Researcher: The target is a peptidase S26 domain-containing protein from rosids.

Target sequence: MRAMMFWRNLEQIGLTAIDLRNMAFSLVKFSCCLHVTATYLVDPSVCRGPSMIPTIGPMTSFLLTERISPRFGKVERGDLVIVQSPENPRKFSCKRLLGLEGDSVTFLVDPKNSDKCETVVVPKGHVWVQGDNIYNSRDSRQLGPVPYGLLQAKVFWRLWPPGGFGPLGKI

Starting nanobody: EVQLVESGGGLVQAGESLRLSCAASGSISVIYRMGWYRQPPGKQREGVAAIGYYGYITYAESVKGRFAISKANAKNTVYLQMNSLRPEDTAVYYCKVYDEYDDYWGQGTQVTVSS

Predicted complex (target, then binder):
């Protein structure tokens, strides 16, 4: 009787060890899939400067961005987007998408000094982007409509600062 | 610093043409947009035409079909070809340049169109 109970306990330990090994392999596979997904589909990004005040403060913010929506044409009016700058192909800025192809966009020409507005119809293959800080942003108001191909990513989450942690996007 | 040199203004008869030019010089970064504004006597300054970095062109409704804007990127120069001039086109014409950091105005050039 004691010898049979002892063998039963060894068998249970062996089954538990196999189960733990299988769980460890599953956790490794799951972690690798998460790593690949996070590496190629969703990126952390750094944003600083005055152009998105009050939505994004002037101090450094860490954001999550995704490249899927811009690539498949799924961006919408009001989305926060990462746009390549004309002066340096490696320089990017965060702006709000206010106009898609065919949209009429009305904007203040010189918001510091005048209430005069202009209206532009966004041409084919272009978008209209502006900083949320209308008083201190270099955007489509100076550049004109921006070719769609310069949209690199859509912003959807703020990681830092901690007071603003959470979803970030449409107004 | 960016300096704007305007030229080509003057007195012409109605129906004639003028060509304005504006050359930007000095410490120039990437030019975002170049354009022309005008201020008629006793009226507010108004936009005439502009050309952006990506080639998008805008015109005021009153000048569409008569005026043509163009640029020479190698010279950082914008041109305004003004055809079929009318007396109501009489104004001081100002060049405006937007670069990466700031906006710049020219000193203005007088265009007078007599009947």

Modeller: All structures and binding outcomes here are predictions, with no experimental measurements behind them.

Researcher: Numbering each chain sequentially, take the binder swaps Y54F/E100N/D102E. In CDR2, Y54 rests on target V146, P147 and L150. In CDR3, E100 pairs with target K91, and the backbones of E100 and D102 hydrogen-bond to target R138.

Modeller: Predicted binding is much weaker, with no reliable docking. The contacts cannot identify the responsible swap.

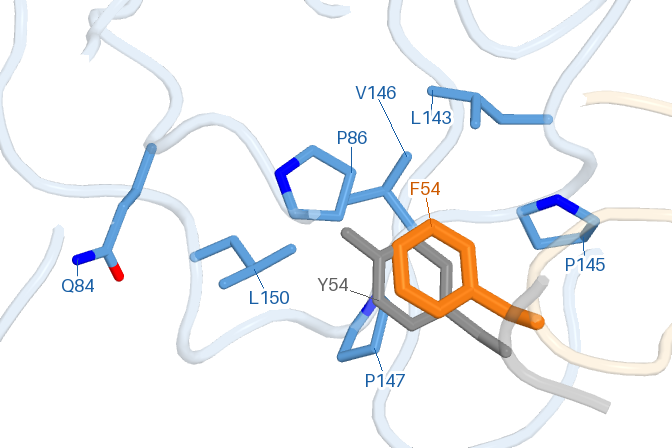
Y54F near target V146, P147 and L150, with the old side chain gray, the new orange and target residues blue. The close-ups each come from a single predicted structure, whose polar contacts are dashed; only those that persist from model to model count as bonds in the text.

Researcher: What about Y54R/Y98R? Besides Y54, this replaces a CDR3 tyrosine touching target Q142.

Modeller: It is predicted to destabilize the complex greatly, leaving no dependable pose. Arginine probably suits the nonpolar patch facing position 54 poorly, though either swap could be responsible.

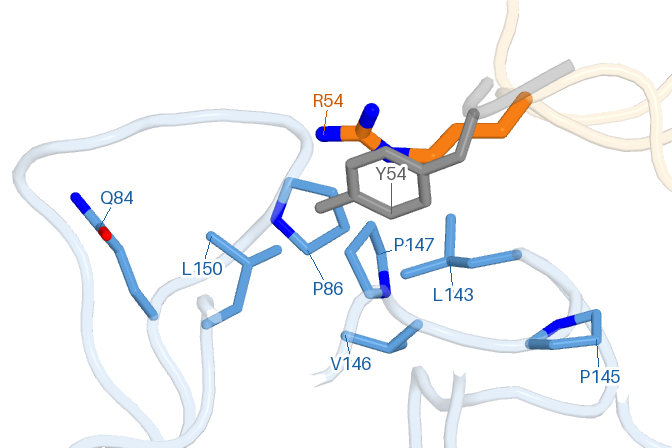
Y54R beside target P86, V146, P147 and L150.

Researcher: And Y32L/G52L/Y54M? Y32 in CDR1 contacts target P86, Q142 and L143 and hydrogen-bonds to E87, while G52 in CDR2 grazes target L143.

Modeller: Predicted binding is stronger, making this the reference, the design later swaps build on. L32 meets target E87, R138, Q142 and L143, and L52 covers target Q142 through G144. M54 touches target P86, L143 and P147. Binder Y53 and M54 gain backbone-to-backbone hydrogen bonds with target Q142 and L143, respectively. Together, the swaps may seat CDR2 more closely.

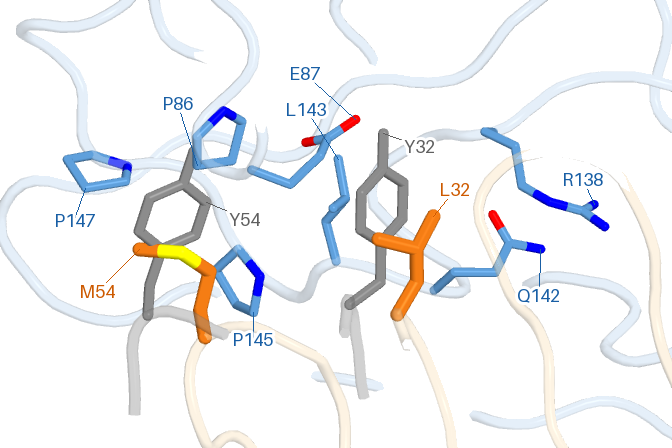
Y54M and Y32L with target P86, E87, Q142 and L143.

Researcher: Y98K/D102T replaces the ring against target Q142 and an aspartate whose backbone bonds to target R138. What happens?

Modeller: The pair is predicted to weaken binding sharply, and no convincing complex emerges. Losing the ring while adding net positive charge near target R138 may be costly.

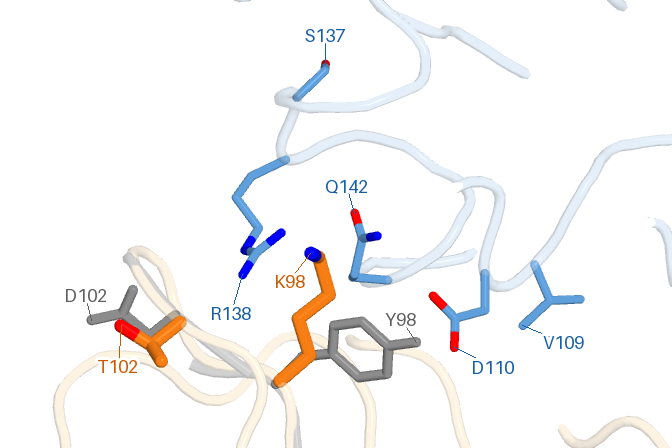
Y98K/D102T overlaid on the earlier pose, near target D110, R138 and Q142.

Researcher: How about T58N/D103Y? T58 in CDR2 hydrogen-bonds to target E118, and D103 in CDR3 now sits near target D110.

Modeller: This variant is predicted to stabilize the complex and becomes the reference. N58 keeps that bond and adds one to the backbone of target T119. Y103 lies against target D110 and bonds to the backbone of target V109. Relieved repulsion and new hydrogen bonds plausibly outweigh the lost backbone bonds from binder D99 and D102 to target R138.

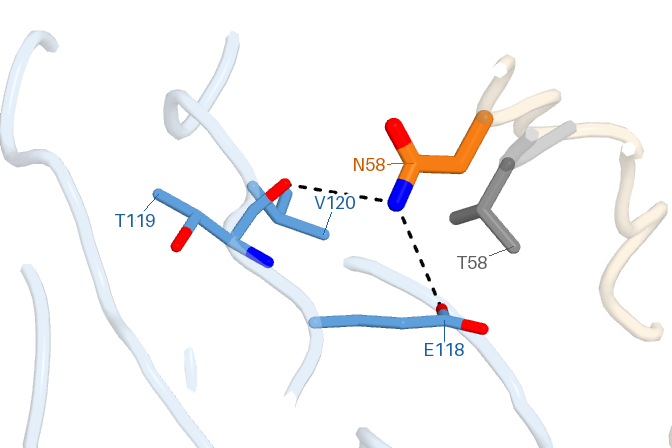
T58N alongside target E118, T119 and V120.

Researcher: Consider L52N/Y103F. L52 now touches target Q142 and G144, while Y103 reaches target V109 and D110.

Modeller: Predicted binding is far weaker, and the binder's placement becomes uncertain. Asparagine offers less nonpolar surface, and phenylalanine lacks a hydroxyl for hydrogen bonding. Either loss could matter.

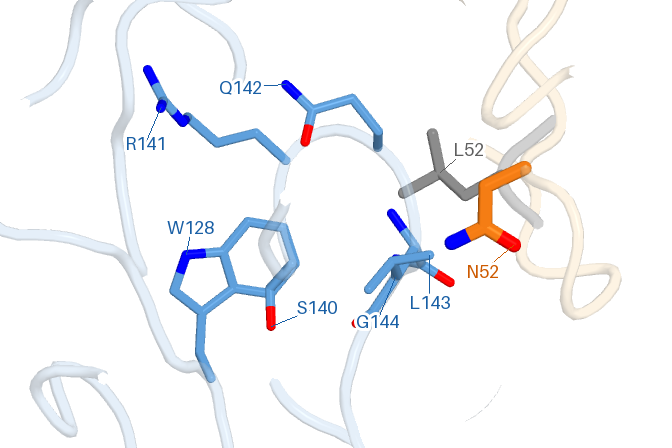
L52N superimposed on the earlier pose, beside target Q142 and G144.

Researcher: What does E100Y/Y101D do? E100 now forms a salt bridge with target R138, and its neighbour Y101 has no consistent target contact.

Modeller: It is predicted to strengthen binding, so both swaps enter the reference. Y100 presses against target R138 and hydrogen-bonds to it, while D101 only brushes target K112 and R138. An aromatic ring may suit arginine's flat, charged end, with aspartate keeping a negative charge nearby.

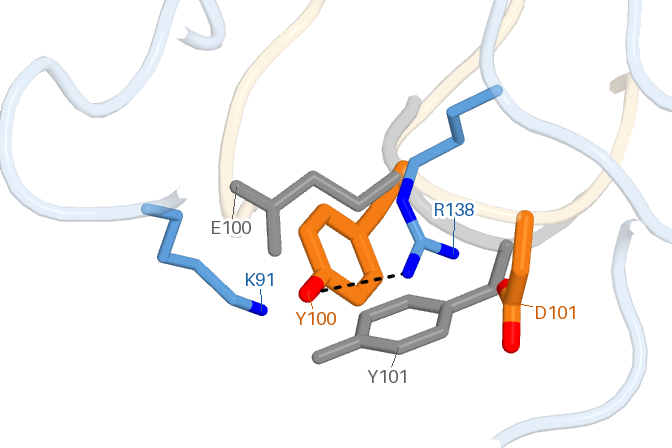
E100Y/Y101D with target K91 and R138.

Researcher: And L52H/Y56F/Y100D? Alongside the contacts with target Q142, G144 and R138, this alters CDR2's Y56, which lies on target V120, P123 and P145.

Modeller: Predicted binding is much weaker. H52 bonds to the backbone of target R141, F56 retains the ring's contacts, and D100 forms a salt bridge with target R138. However, binder R33 loses its bond to that same R141 backbone, and L32 loses target L143. Histidine may displace an existing interaction, although its effect is not isolated.

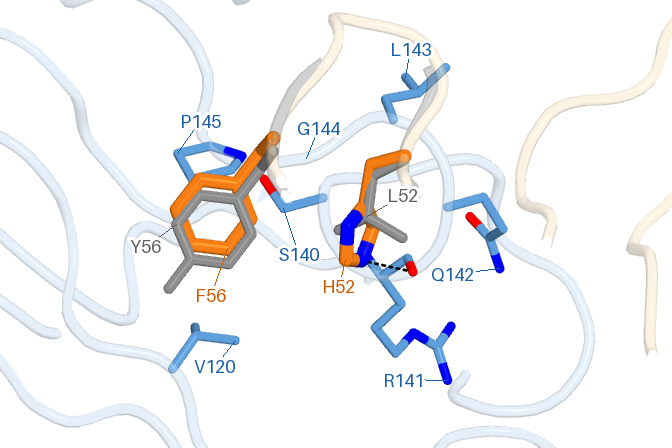
L52H and Y56F among target V120, R141, Q142 and P145.

Researcher: L52Q/Y98F changes two residues touching target Q142. How does it fare?

Modeller: It is predicted to destabilize the complex. Q52 preserves leucine's contacts and bonds to the backbones of target S140 and R141, while F98 touches target R138 and Q142. These gains do not explain the decline, though partly burying a polar amide might cost more than its bonds repay.

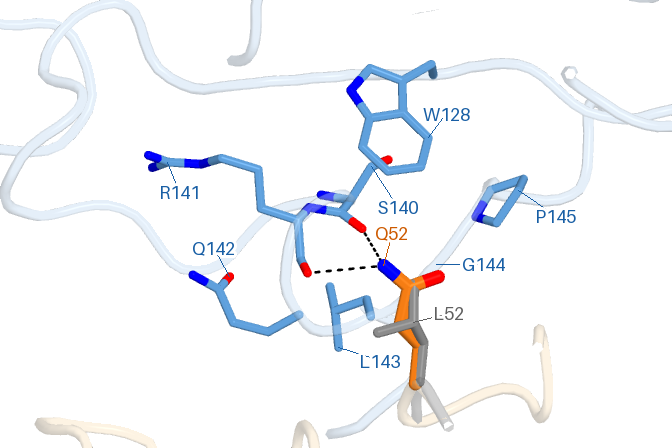
L52Q near target S140, R141, Q142 and G144.

Researcher: What about L52S/Y100E, replacing the leucine on target Q142 and G144 and the tyrosine on target R138?

Modeller: Binding is predicted to weaken greatly, with no trustworthy arrangement. Earlier references accommodate E100, which casts suspicion on serine, but those also carry Y101, so the comparison is imperfect.

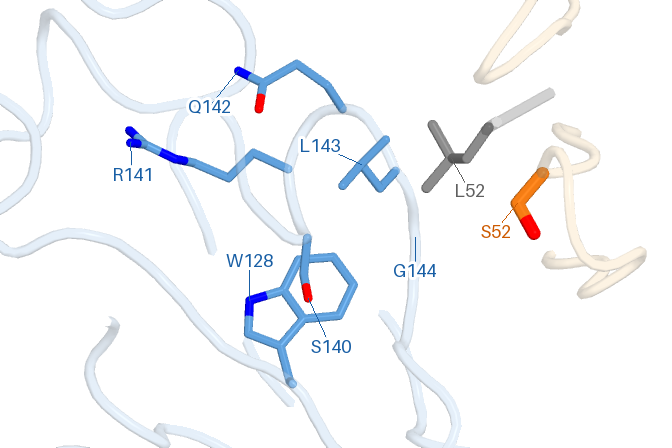
L52S beside target Q142, L143 and G144.

Researcher: And L52T/Y100L, at those same contacts?

Modeller: Predicted binding is again far weaker, without a settled pose. Threonine may fall short of leucine's reach, while leucine at 100 offers target R138 neither a ring nor a side-chain hydrogen bond.

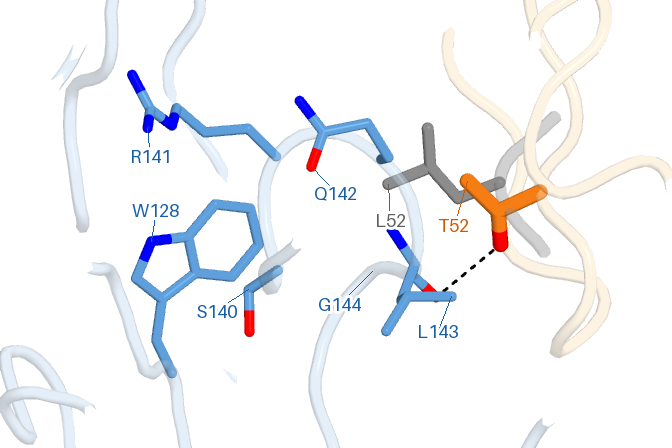
L52T with target R141, Q142 and G144.

Researcher: Take L32I/Y53Q. L32 touches target E87, R138, Q142 and L143. Y53 lies against target P86, E87 and L143, and its backbone bonds to Q142.

Modeller: These swaps are predicted to destabilize the complex severely, leaving the docking unresolved. Isoleucine branches closer to the backbone and glutamine lacks a broad aromatic face, so either might spoil the fit around target L143.

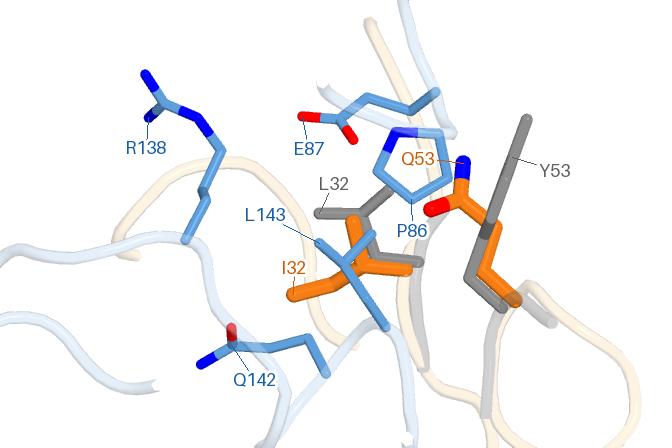
L32I/Y53Q placed on the earlier pose, near target P86, E87 and L143.

Researcher: What of L32T/L52F/N58Q? Both leucines contact target Q142, and N58 bonds to target E118 and T119.

Modeller: Much weaker binding is predicted, with no reliable contacts to inspect. Threonine may be too short, phenylalanine too bulky or glutamine too long, but this variant cannot separate them.

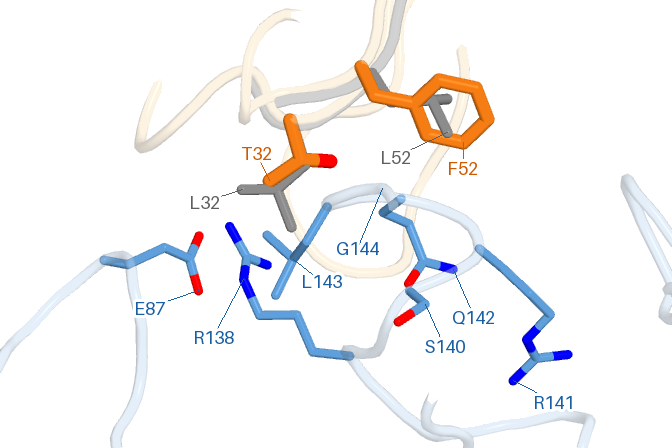
L52F and L32T around target E87, R138, Q142 and G144.

Researcher: L32V/L52A keeps both of those Q142-facing positions nonpolar but shortens them. What follows?

Modeller: It is predicted to weaken binding greatly, and no clear binding mode remains. Nonpolar character alone seems insufficient, suggesting that reach and shape matter at one or both positions.

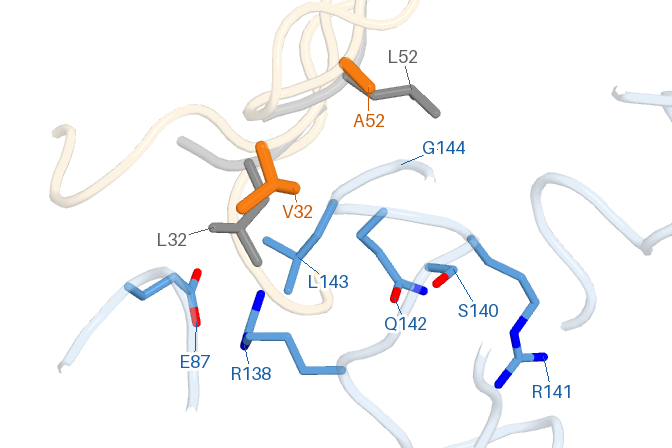
L32V/L52A near target E87, Q142, L143 and G144.

Researcher: And N58K/Y100Q/D101E? N58 bonds to target E118 and T119, Y100 engages target R138, and D101 skims target K112 and R138.

Modeller: Predicted binding is weaker. K58 keeps the bond to target T119's backbone but merely touches E118. Q100 contacts target R138 and bonds to it through its own backbone, while E101 grazes target K112. Losing the E118 hydrogen bond or the aromatic ring could account for this.

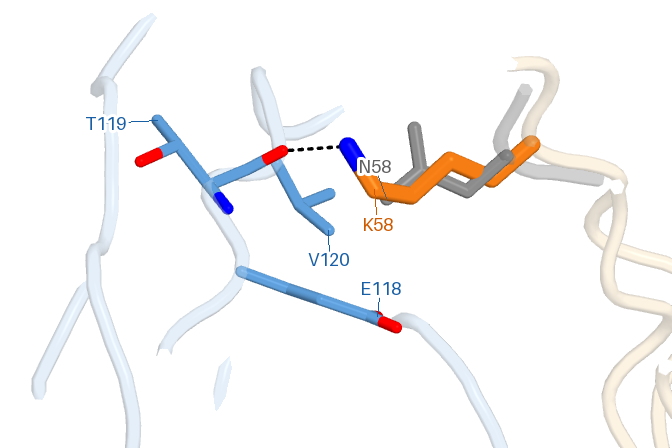
N58K beside target E118, T119 and V120.

Researcher: Which design comes out best overall?

Modeller: The reference carrying Y32L/G52L/Y54M/T58N/E100Y/Y101D/D103Y. Its predicted binding is far stronger than the starting nanobody's, and its interface is modelled with confidence.

Final sequence: EVQLVESGGGLVQAGESLRLSCAASGSISVILRMGWYRQPPGKQREGVAAILYMGYINYAESVKGRFAISKANAKNTVYLQMNSLRPEDTAVYYCKVYDYDDYYWGQGTQVTVSS

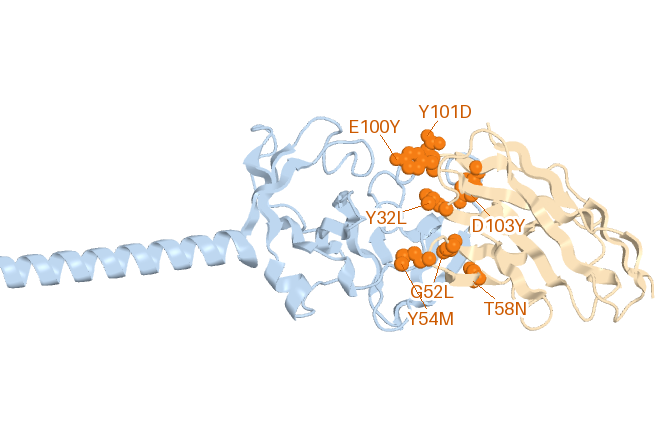
The whole final complex, with the target pale blue, the binder pale orange and side chains differing from the start as orange spheres.

Researcher: What does this target want from a binder?

Modeller: The predictions favor close packing around target Q142 through G144, using leucines at binder positions 32 and 52, tyrosine at 53 and methionine at 54, the latter two also making backbone hydrogen bonds. Binder Y56 covers target V120, P123 and P145, and Y98 adds a ring against target Q142.

Around that core, they favor N58 bonding to target E118 and T119, Y100 against target R138 with D101 nearby, and Y103 in place of an acid beside target D110. Binder R33 and K96 supply salt bridges to target E118 and D110, respectively.

They disfavor variants with smaller, polar or aromatic replacements for L52, beta-branched residues at 32, positive charges at 54 or 98, or loss of the ring at 53 or 100. Every variant combines swaps, so each single-position preference remains an inference.